Mutations in a minibinder against archaeal nascent polypeptide-associated complex protein

A binder at this site has to suit two kinds of chemistry. The target, an archaeal nascent polypeptide-associated complex protein, offers β-strands whose backbone can accept and donate hydrogen bonds, alongside a methionine-rich helical region whose side chains call for nonpolar partners. All structures and outcomes here are a model's predictions, and none is a laboratory measurement.

Target sequence: MPSISPRKMRRLQDRMLKKMGLAMEELSDVDKVIILTSSKRIEILNPTVTKFVLQQGQDIYQVIGTTKIEEIEEVEEIEIPEEDIMLVSQQVGCDYETAKKALESTGGDIAQAILLLKRRPV

Starting binder, 64 residues: SNPFVFIFADPNNPPVYIPSPEEQEELRKAKTPVERLRLAAKYILEKTEYKDHKLVKELYEKLQ

Computed backbone of the complex, before any changes:
Amino acid sequence: MPSISPRKMRRLQDRMLKKMGLAMEELSDVDKVIILTSSKRIEILNPTVTKFVLQQGQDIYQVIGTTKIEEIEEVEEIEIPEEDIMLVSQQVGCDYETAKKALESTGGDIAQAILLLKRRPV
Amino acid sequence: SNPFVFIFADPNNPPVYIPSPEEQEELRKAKTPVERLRLAAKYILEKTEYKDHKLVKELYEKLQ
């Protein structure tokens, strides 16, 4: 007995979706998905993205991939060079994450980040 | 318009639905995107904060 090919299975799904008033589109050229909420930055890398379009122009995105979640407390969108983070960490004697957060808080200003961190009790 | 329901590999809270580790396992077993959408709708409706979500309810009923 012949098995259903992937192409024929897709046709059957499309017919069923159309009967339900849904459309499905796979977005194969997506490198990453970034979701910004008030408290979180969610990054999904190398995702498989499927878009479902409902009646009334409502869209649903199914996103499957490697997920990285970061908490957002102070948001300053600045690229911070790795060497600057290491410099602050070395000067203050703190770990990488602490130095990175201080630099983000000061908008990438090394001097201000060092001052910020040195005011903290050890 | 601004209708969003997201299905992701990791659990998290609204406004984006991120399945629990157990729900992730079941979603990975699904063979088609439509099957995953049905499961996601089921799981979203089981959450107290989304149990009365009109869009997800209608979607789940249509996918039965």

At the start, binder V16 lies against target I35. In the binder's second helix, P33, V34 and L37 meet target M24, L17 and F52, respectively. In its third, L55 meets target L54 and Q58, and L59 meets target L22. All mutations are in the binder, and each mutant is compared with the parent, the best design up to that point.

With P to I at position 3, the predicted verdict on binding is little change. P3, in the first strand, has no steady target contact. Isoleucine, which has the backbone NH that proline lacks, forms a backbone hydrogen bond with target G65 and rests against target T67. These additions bring no clear gain, and the parent stays.

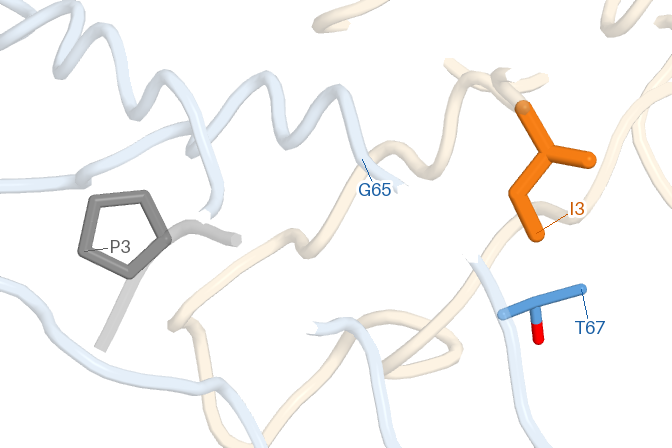
P to I at position 3 near target G65 and T67, with the old binder overlaid on the new pose (old side chain gray, new one orange, target residues blue). Throughout, dashed lines are the polar contacts of just the one model drawn; a bond that most other predictions lack is treated as absent in the text.

Given P to N at position 3 and E to N at position 58, the model expects improved binding. N3 also bonds to the backbone of target G65, and binder I18 gains contact with target I42. Position 58, in the third helix, has no steady target contact before or after. The G65 bond did not suffice with isoleucine, and neither mutation can be credited alone. Both pass into the new parent.

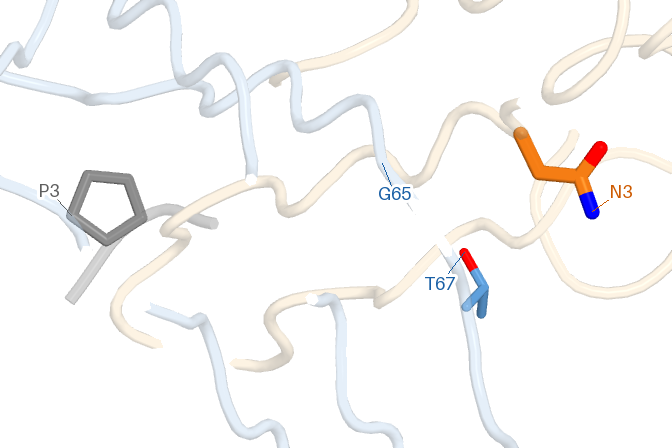
P to N at position 3 near target G65 and T67, with the old binder overlaid on the new pose.

If the binder takes on N to F at position 3, A to V at position 9 and L to A at position 37, its engagement is predicted to be impaired. In the first strand, F3 and V9 keep their backbone bonds to target G65 and D59 and add contacts with target T67 and Y61. A37 still touches target F52 but no longer reaches I60. Elsewhere, binder P33 and R36 gain hydrogen bonds to target Q62, while binder N2, F4 and I7 lose packing. Shrinking the leucine may leave a nonpolar gap, though its effect is not isolated. The parent is kept.

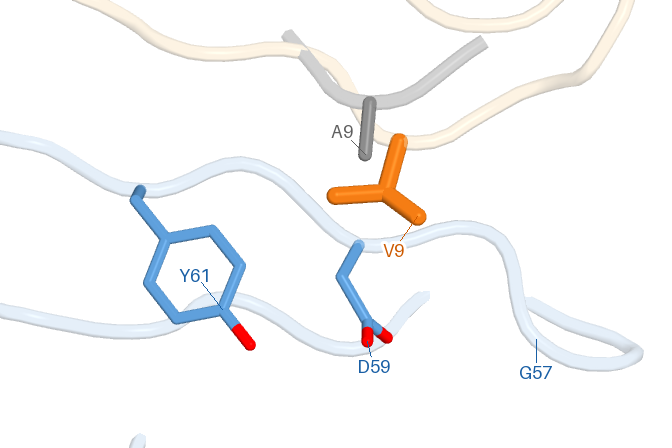
A to V at position 9, with target G57, D59 and Y61.

Following P to V at position 15, predicted binding is greatly enhanced. Neither residue makes steady contact with the target, so the contacts do not explain the gain. Position 15 lies in the second strand, and valine suits a strand far better than proline does, so the benefit may come through the binder's own fold. V15 is carried forward.

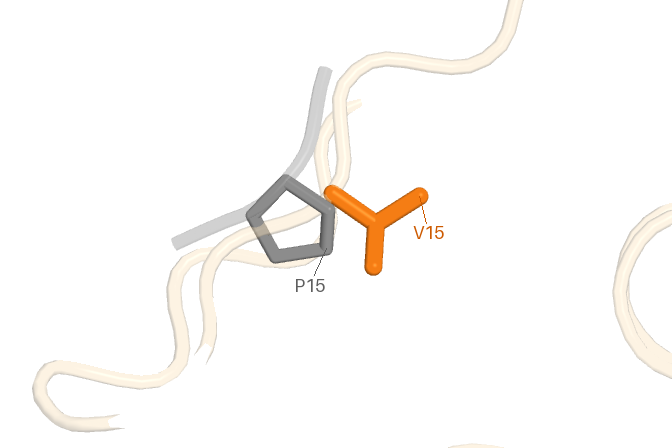
P to V at position 15, with no target residue close enough to be drawn.

For N to F at position 2, N to K at position 3 and F to Y at position 6, the computed verdict is that binding holds about steady. F2, in the terminal loop, touches target I64 and G65 as asparagine does. K3 keeps the G65 bond and reaches target T67, while Y6, in the first strand, adds a hydrogen bond to its existing partner, target Q62. Binder S1 and P33 gain contacts, and binder R36 and L37 lose some. Gains and losses may cancel, and the parent stands.

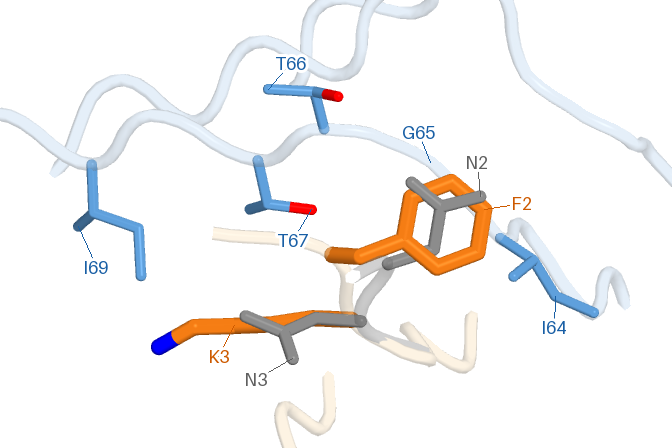
N to F at position 2 and N to K at position 3, with target I64, G65, T66, T67 and I69.

Given I to V at position 7, the model expects essentially unaltered binding. Both residues pack against target I35 and Y61 and pair with the Y61 backbone, and binder V16 now also touches target T37. A slightly smaller β-branched hydrophobe seems to do the same job in this strand. The parent retains I7.

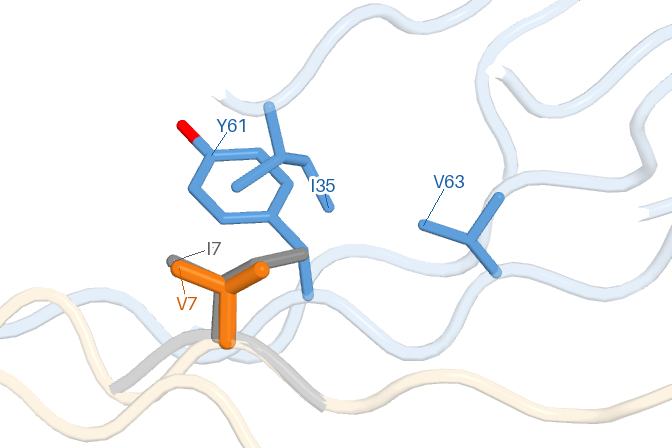
I to V at position 7, with target I35, Y61 and V63.

If the binder takes on N to L at position 2, N to V at position 3 and F to L at position 6, its engagement will likely be severely impaired. L2 keeps target G65 but loses I64, while V3 keeps the G65 bond and adds target T67. L6 gives up the ring's contact with target Q62 and only grazes I60 and Y61. Binder L37 also loses target I60. Loss of the aromatic ring is a plausible cause, but the mutations are not separated. None is kept.

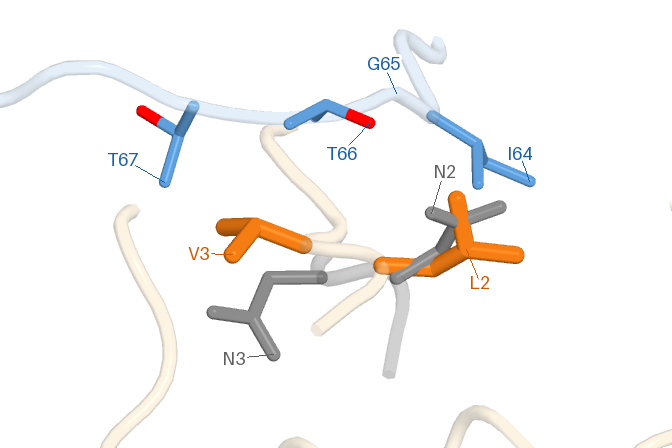
N to L at position 2 and N to V at position 3, with target I64, G65, T66 and T67.

Following D to A at position 10, modelled binding is about the same. This loop aspartate only brushes target Q58, and alanine makes no steady contact, so the carboxylate appears to contribute little in this parent. D10 stays.

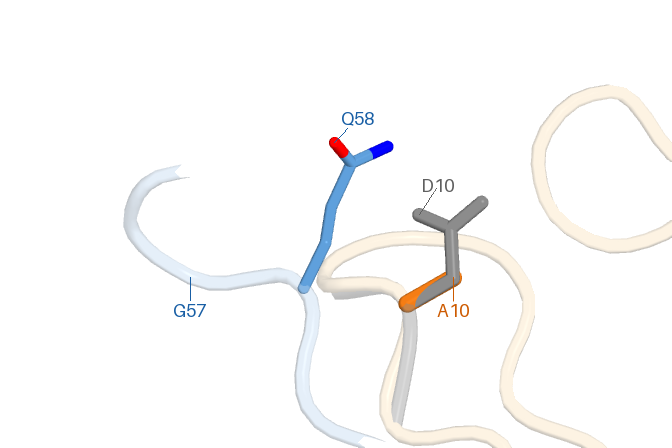
D to A at position 10, with target G57 and Q58.

With V to M at position 5, the predicted verdict is worse binding. Methionine preserves valine's backbone bond with target V63 and its contact with target I44, and also reaches target I35, while binder I18 loses target I42. The longer, flexible side chain may crowd this isoleucine-rich surface or support the strand less well than compact valine. The parent keeps V5.

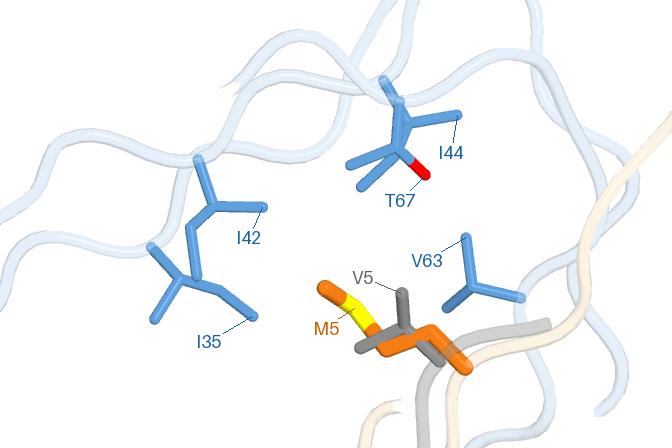
V to M at position 5, with target I35, I42, I44, V63 and T67.

Given V to I at position 34 and L to F at position 55, the model expects little difference in binding. I34 meets target L17 as valine does. F55 retains target L54 and Q58 and extends to I60. Both helical positions seem to accept a larger hydrophobe without clear benefit, and the parent is unchanged.

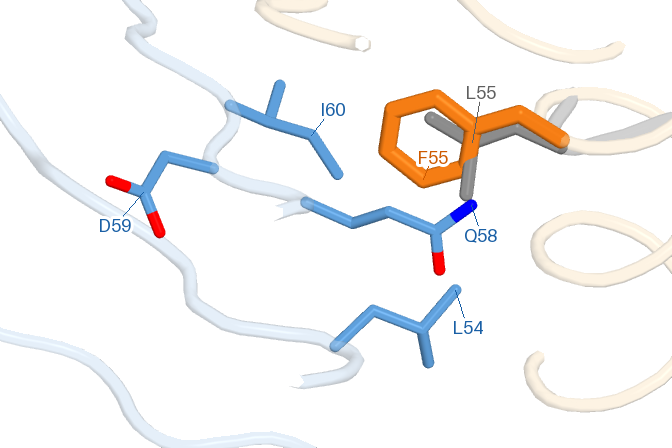
L to F at position 55, with target L54, Q58, D59 and I60.

If the binder takes on N to S at position 3, I to L at position 18 and V to I at position 34, its engagement will likely be preserved. S3 maintains the G65 backbone bond, and L18, in a loop, covers target I42 and I69 as isoleucine does. I34 adds target M16 to L17, while binder L37 loses target I60. These conservative exchanges leave the chemistry much as it was, and none is adopted.

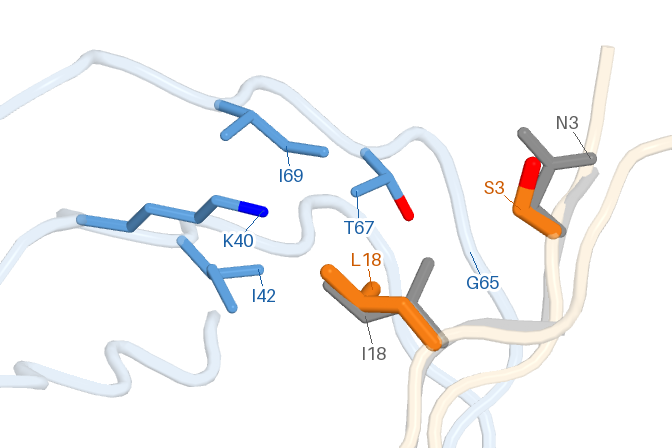
N to S at position 3 and I to L at position 18, with target K40, I42, G65, T67 and I69.

Following N to E at position 2 and N to P at position 3, predicted binding is largely unaltered. P3 gives up the backbone bond to target G65 and leans on T67, and binder I18 loses target I42. E2 keeps target I64 and G65 and adds packing and hydrogen bonds with T66, including its backbone. Either these compensate or the G65 bond matters little. The parent remains.

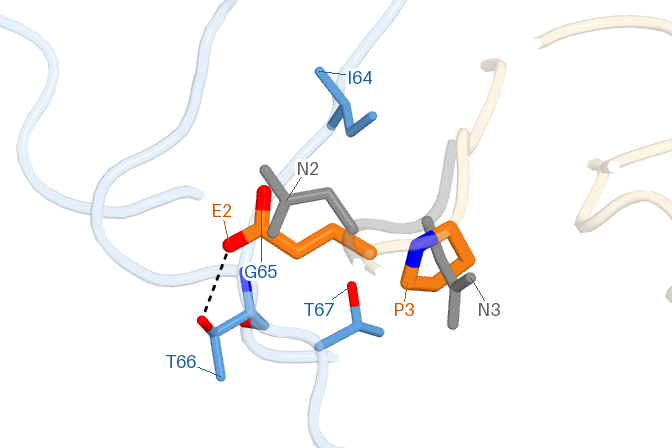
N to E at position 2 and N to P at position 3, with target I64, G65, T66 and T67.

For F to Y at position 4, A to W at position 9 and L to F at position 63, the computed verdict is improved binding. Y4, in the first strand, keeps phenylalanine's contacts with target Q62 and I64. W9 retains the backbone bond to target D59 but no longer packs against it. In the third helix, L63 only skims target M20 and L22, whereas F63 settles against M20, a favorable pairing of ring and methionine. Binder T32 also gains target M9, and binder V34 touches and hydrogen bonds to target Q13. Closer contact with the target's helical region may explain the gain. All three mutations enter the parent.

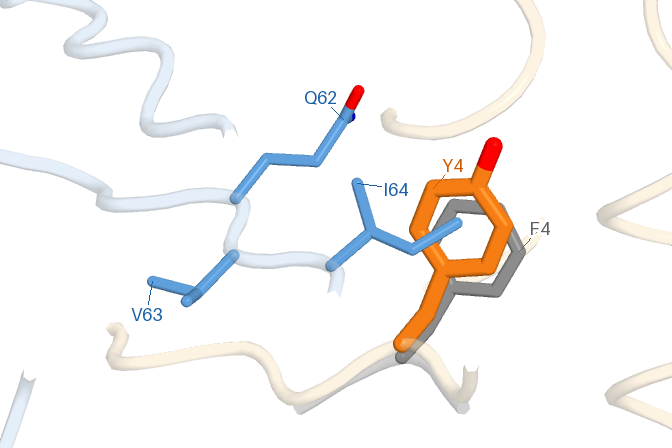
F to Y at position 4, with target Q62, V63 and I64.

Given N to D at position 3 and L to H at position 37, the model expects sharply diminished binding. D3 keeps the G65 bond. H37 still meets target F52 and I60 and adds Q62, while binder P33 gains target F52 and binder V34 loses its bond to target Q13. A polar imidazole probably suits this nonpolar patch poorly, although the new charge at position 3 may share the blame. The parent is retained.

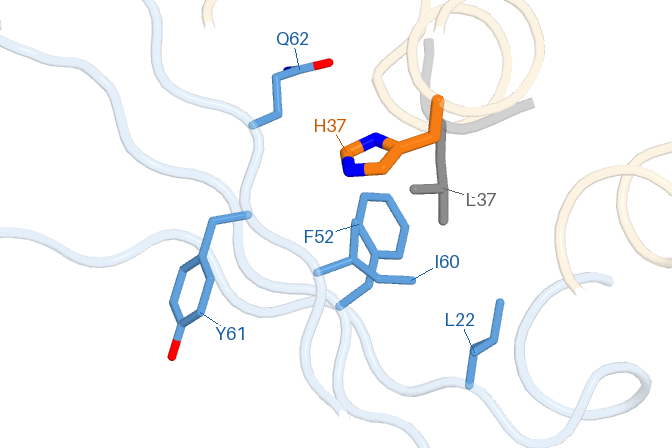
L to H at position 37, with target L22, F52, I60, Y61 and Q62.

If the binder takes on W to A at position 9, its engagement is expected to be roughly preserved. The backbone bond to target D59 persists, although binder L59 loses target L22. The indole thus appears dispensable, which points to Y4, F63 or both as the source of the earlier gain. With no improvement, the parent keeps W9.

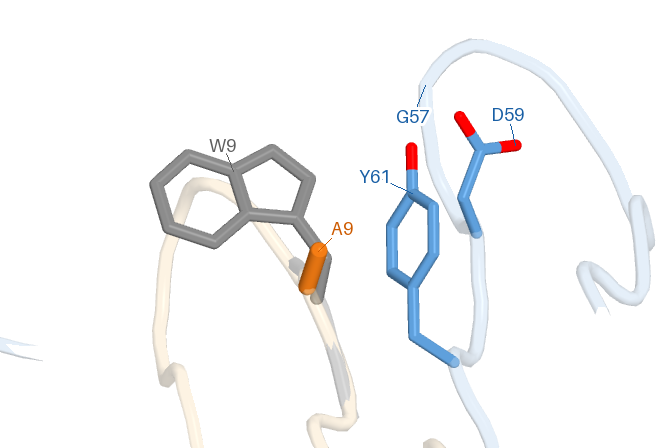
W to A at position 9, with target G57, D59 and Y61.

Following I to R at position 7 and R to H at position 36, predicted binding is greatly reduced. R7 keeps the backbone bond to target Y61 but loses the packing against I35 and Y61 that isoleucine and valine both provide. H36, in the second helix, touches target Q62 as arginine does. Binder P33 trades its bond to target Q62 for contact with F52, binder K62 gains target L54, and binder L59 loses target L22. Placing a charge on a hydrophobic surface is the likelier cause, though it is not tested alone. Neither mutation is kept.

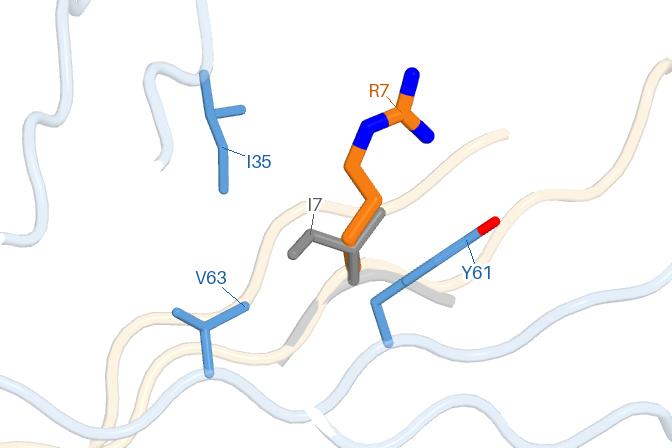
I to R at position 7, with target I35, Y61 and V63.

With L to I at position 55 and K to W at position 62, the predicted verdict is worse binding. I55 keeps target Q58 but exchanges L54 for I60. W62, also in the third helix, still touches target M20 but lacks lysine's hydrogen bond to its backbone, and binder L59 loses target L22. The missing bond, the lost L54 contact or isoleucine's poorer fit in a helix could each contribute. The parent stands.

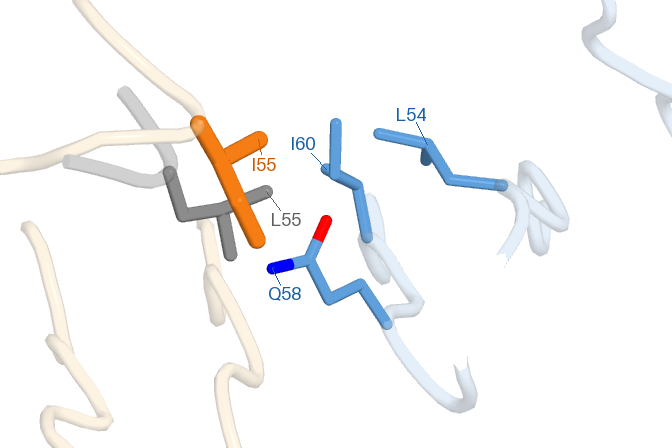
L to I at position 55, with target L54, Q58 and I60.

The best design overall is that parent, which differs from the start by N3, Y4, W9, V15, N58 and F63. It is predicted to bind far better than the starting binder, and its modelled interface is confident.

Final binder: SNNYVFIFWDPNNPVVYIPSPEEQEELRKAKTPVERLRLAAKYILEKTEYKDHKLVKNLYEKFQ

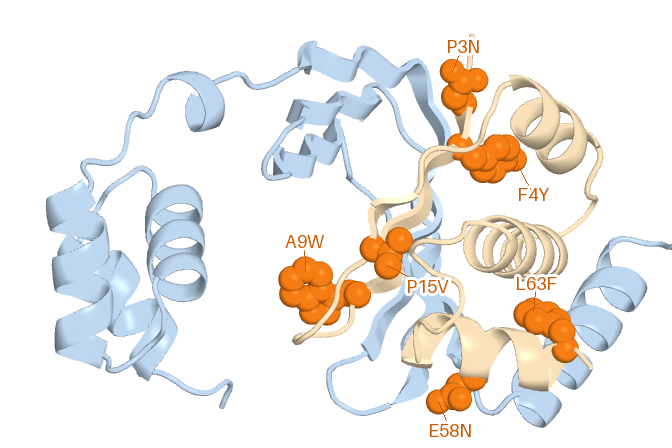
The final complex, with the target pale blue, the binder pale orange and side chains that differ from the start as orange spheres.

The predictions favor a binder whose positions 3, 5, 7 and 9 pair through the backbone with target G65, V63, Y61 and D59. Positions 3 and 9 tolerate varied side chains. Position 5 does better with valine than methionine, and position 7 suits isoleucine or valine against target I35 and Y61. Aromatic rings at binder positions 4 and 6 cover target Q62, and isoleucine or leucine at 18 covers target I42 and I69. Valine is strongly favored over proline at binder position 15, even without a target contact.

In the helices, the favored designs place valine or isoleucine at 34 against target L17, leucine at 37 against target F52 and I60, and leucine or phenylalanine at 55 against target L54. Binder K62 and F63 supply a hydrogen bond and a ring to target M20. The predictions argue against methionine at 5 and, less certainly because other mutations accompany them, against a charge at 7, a small or polar residue at 37, loss of the ring at 6, and isoleucine at 55 together with tryptophan at 62. Added contacts alone do not reliably improve predicted binding.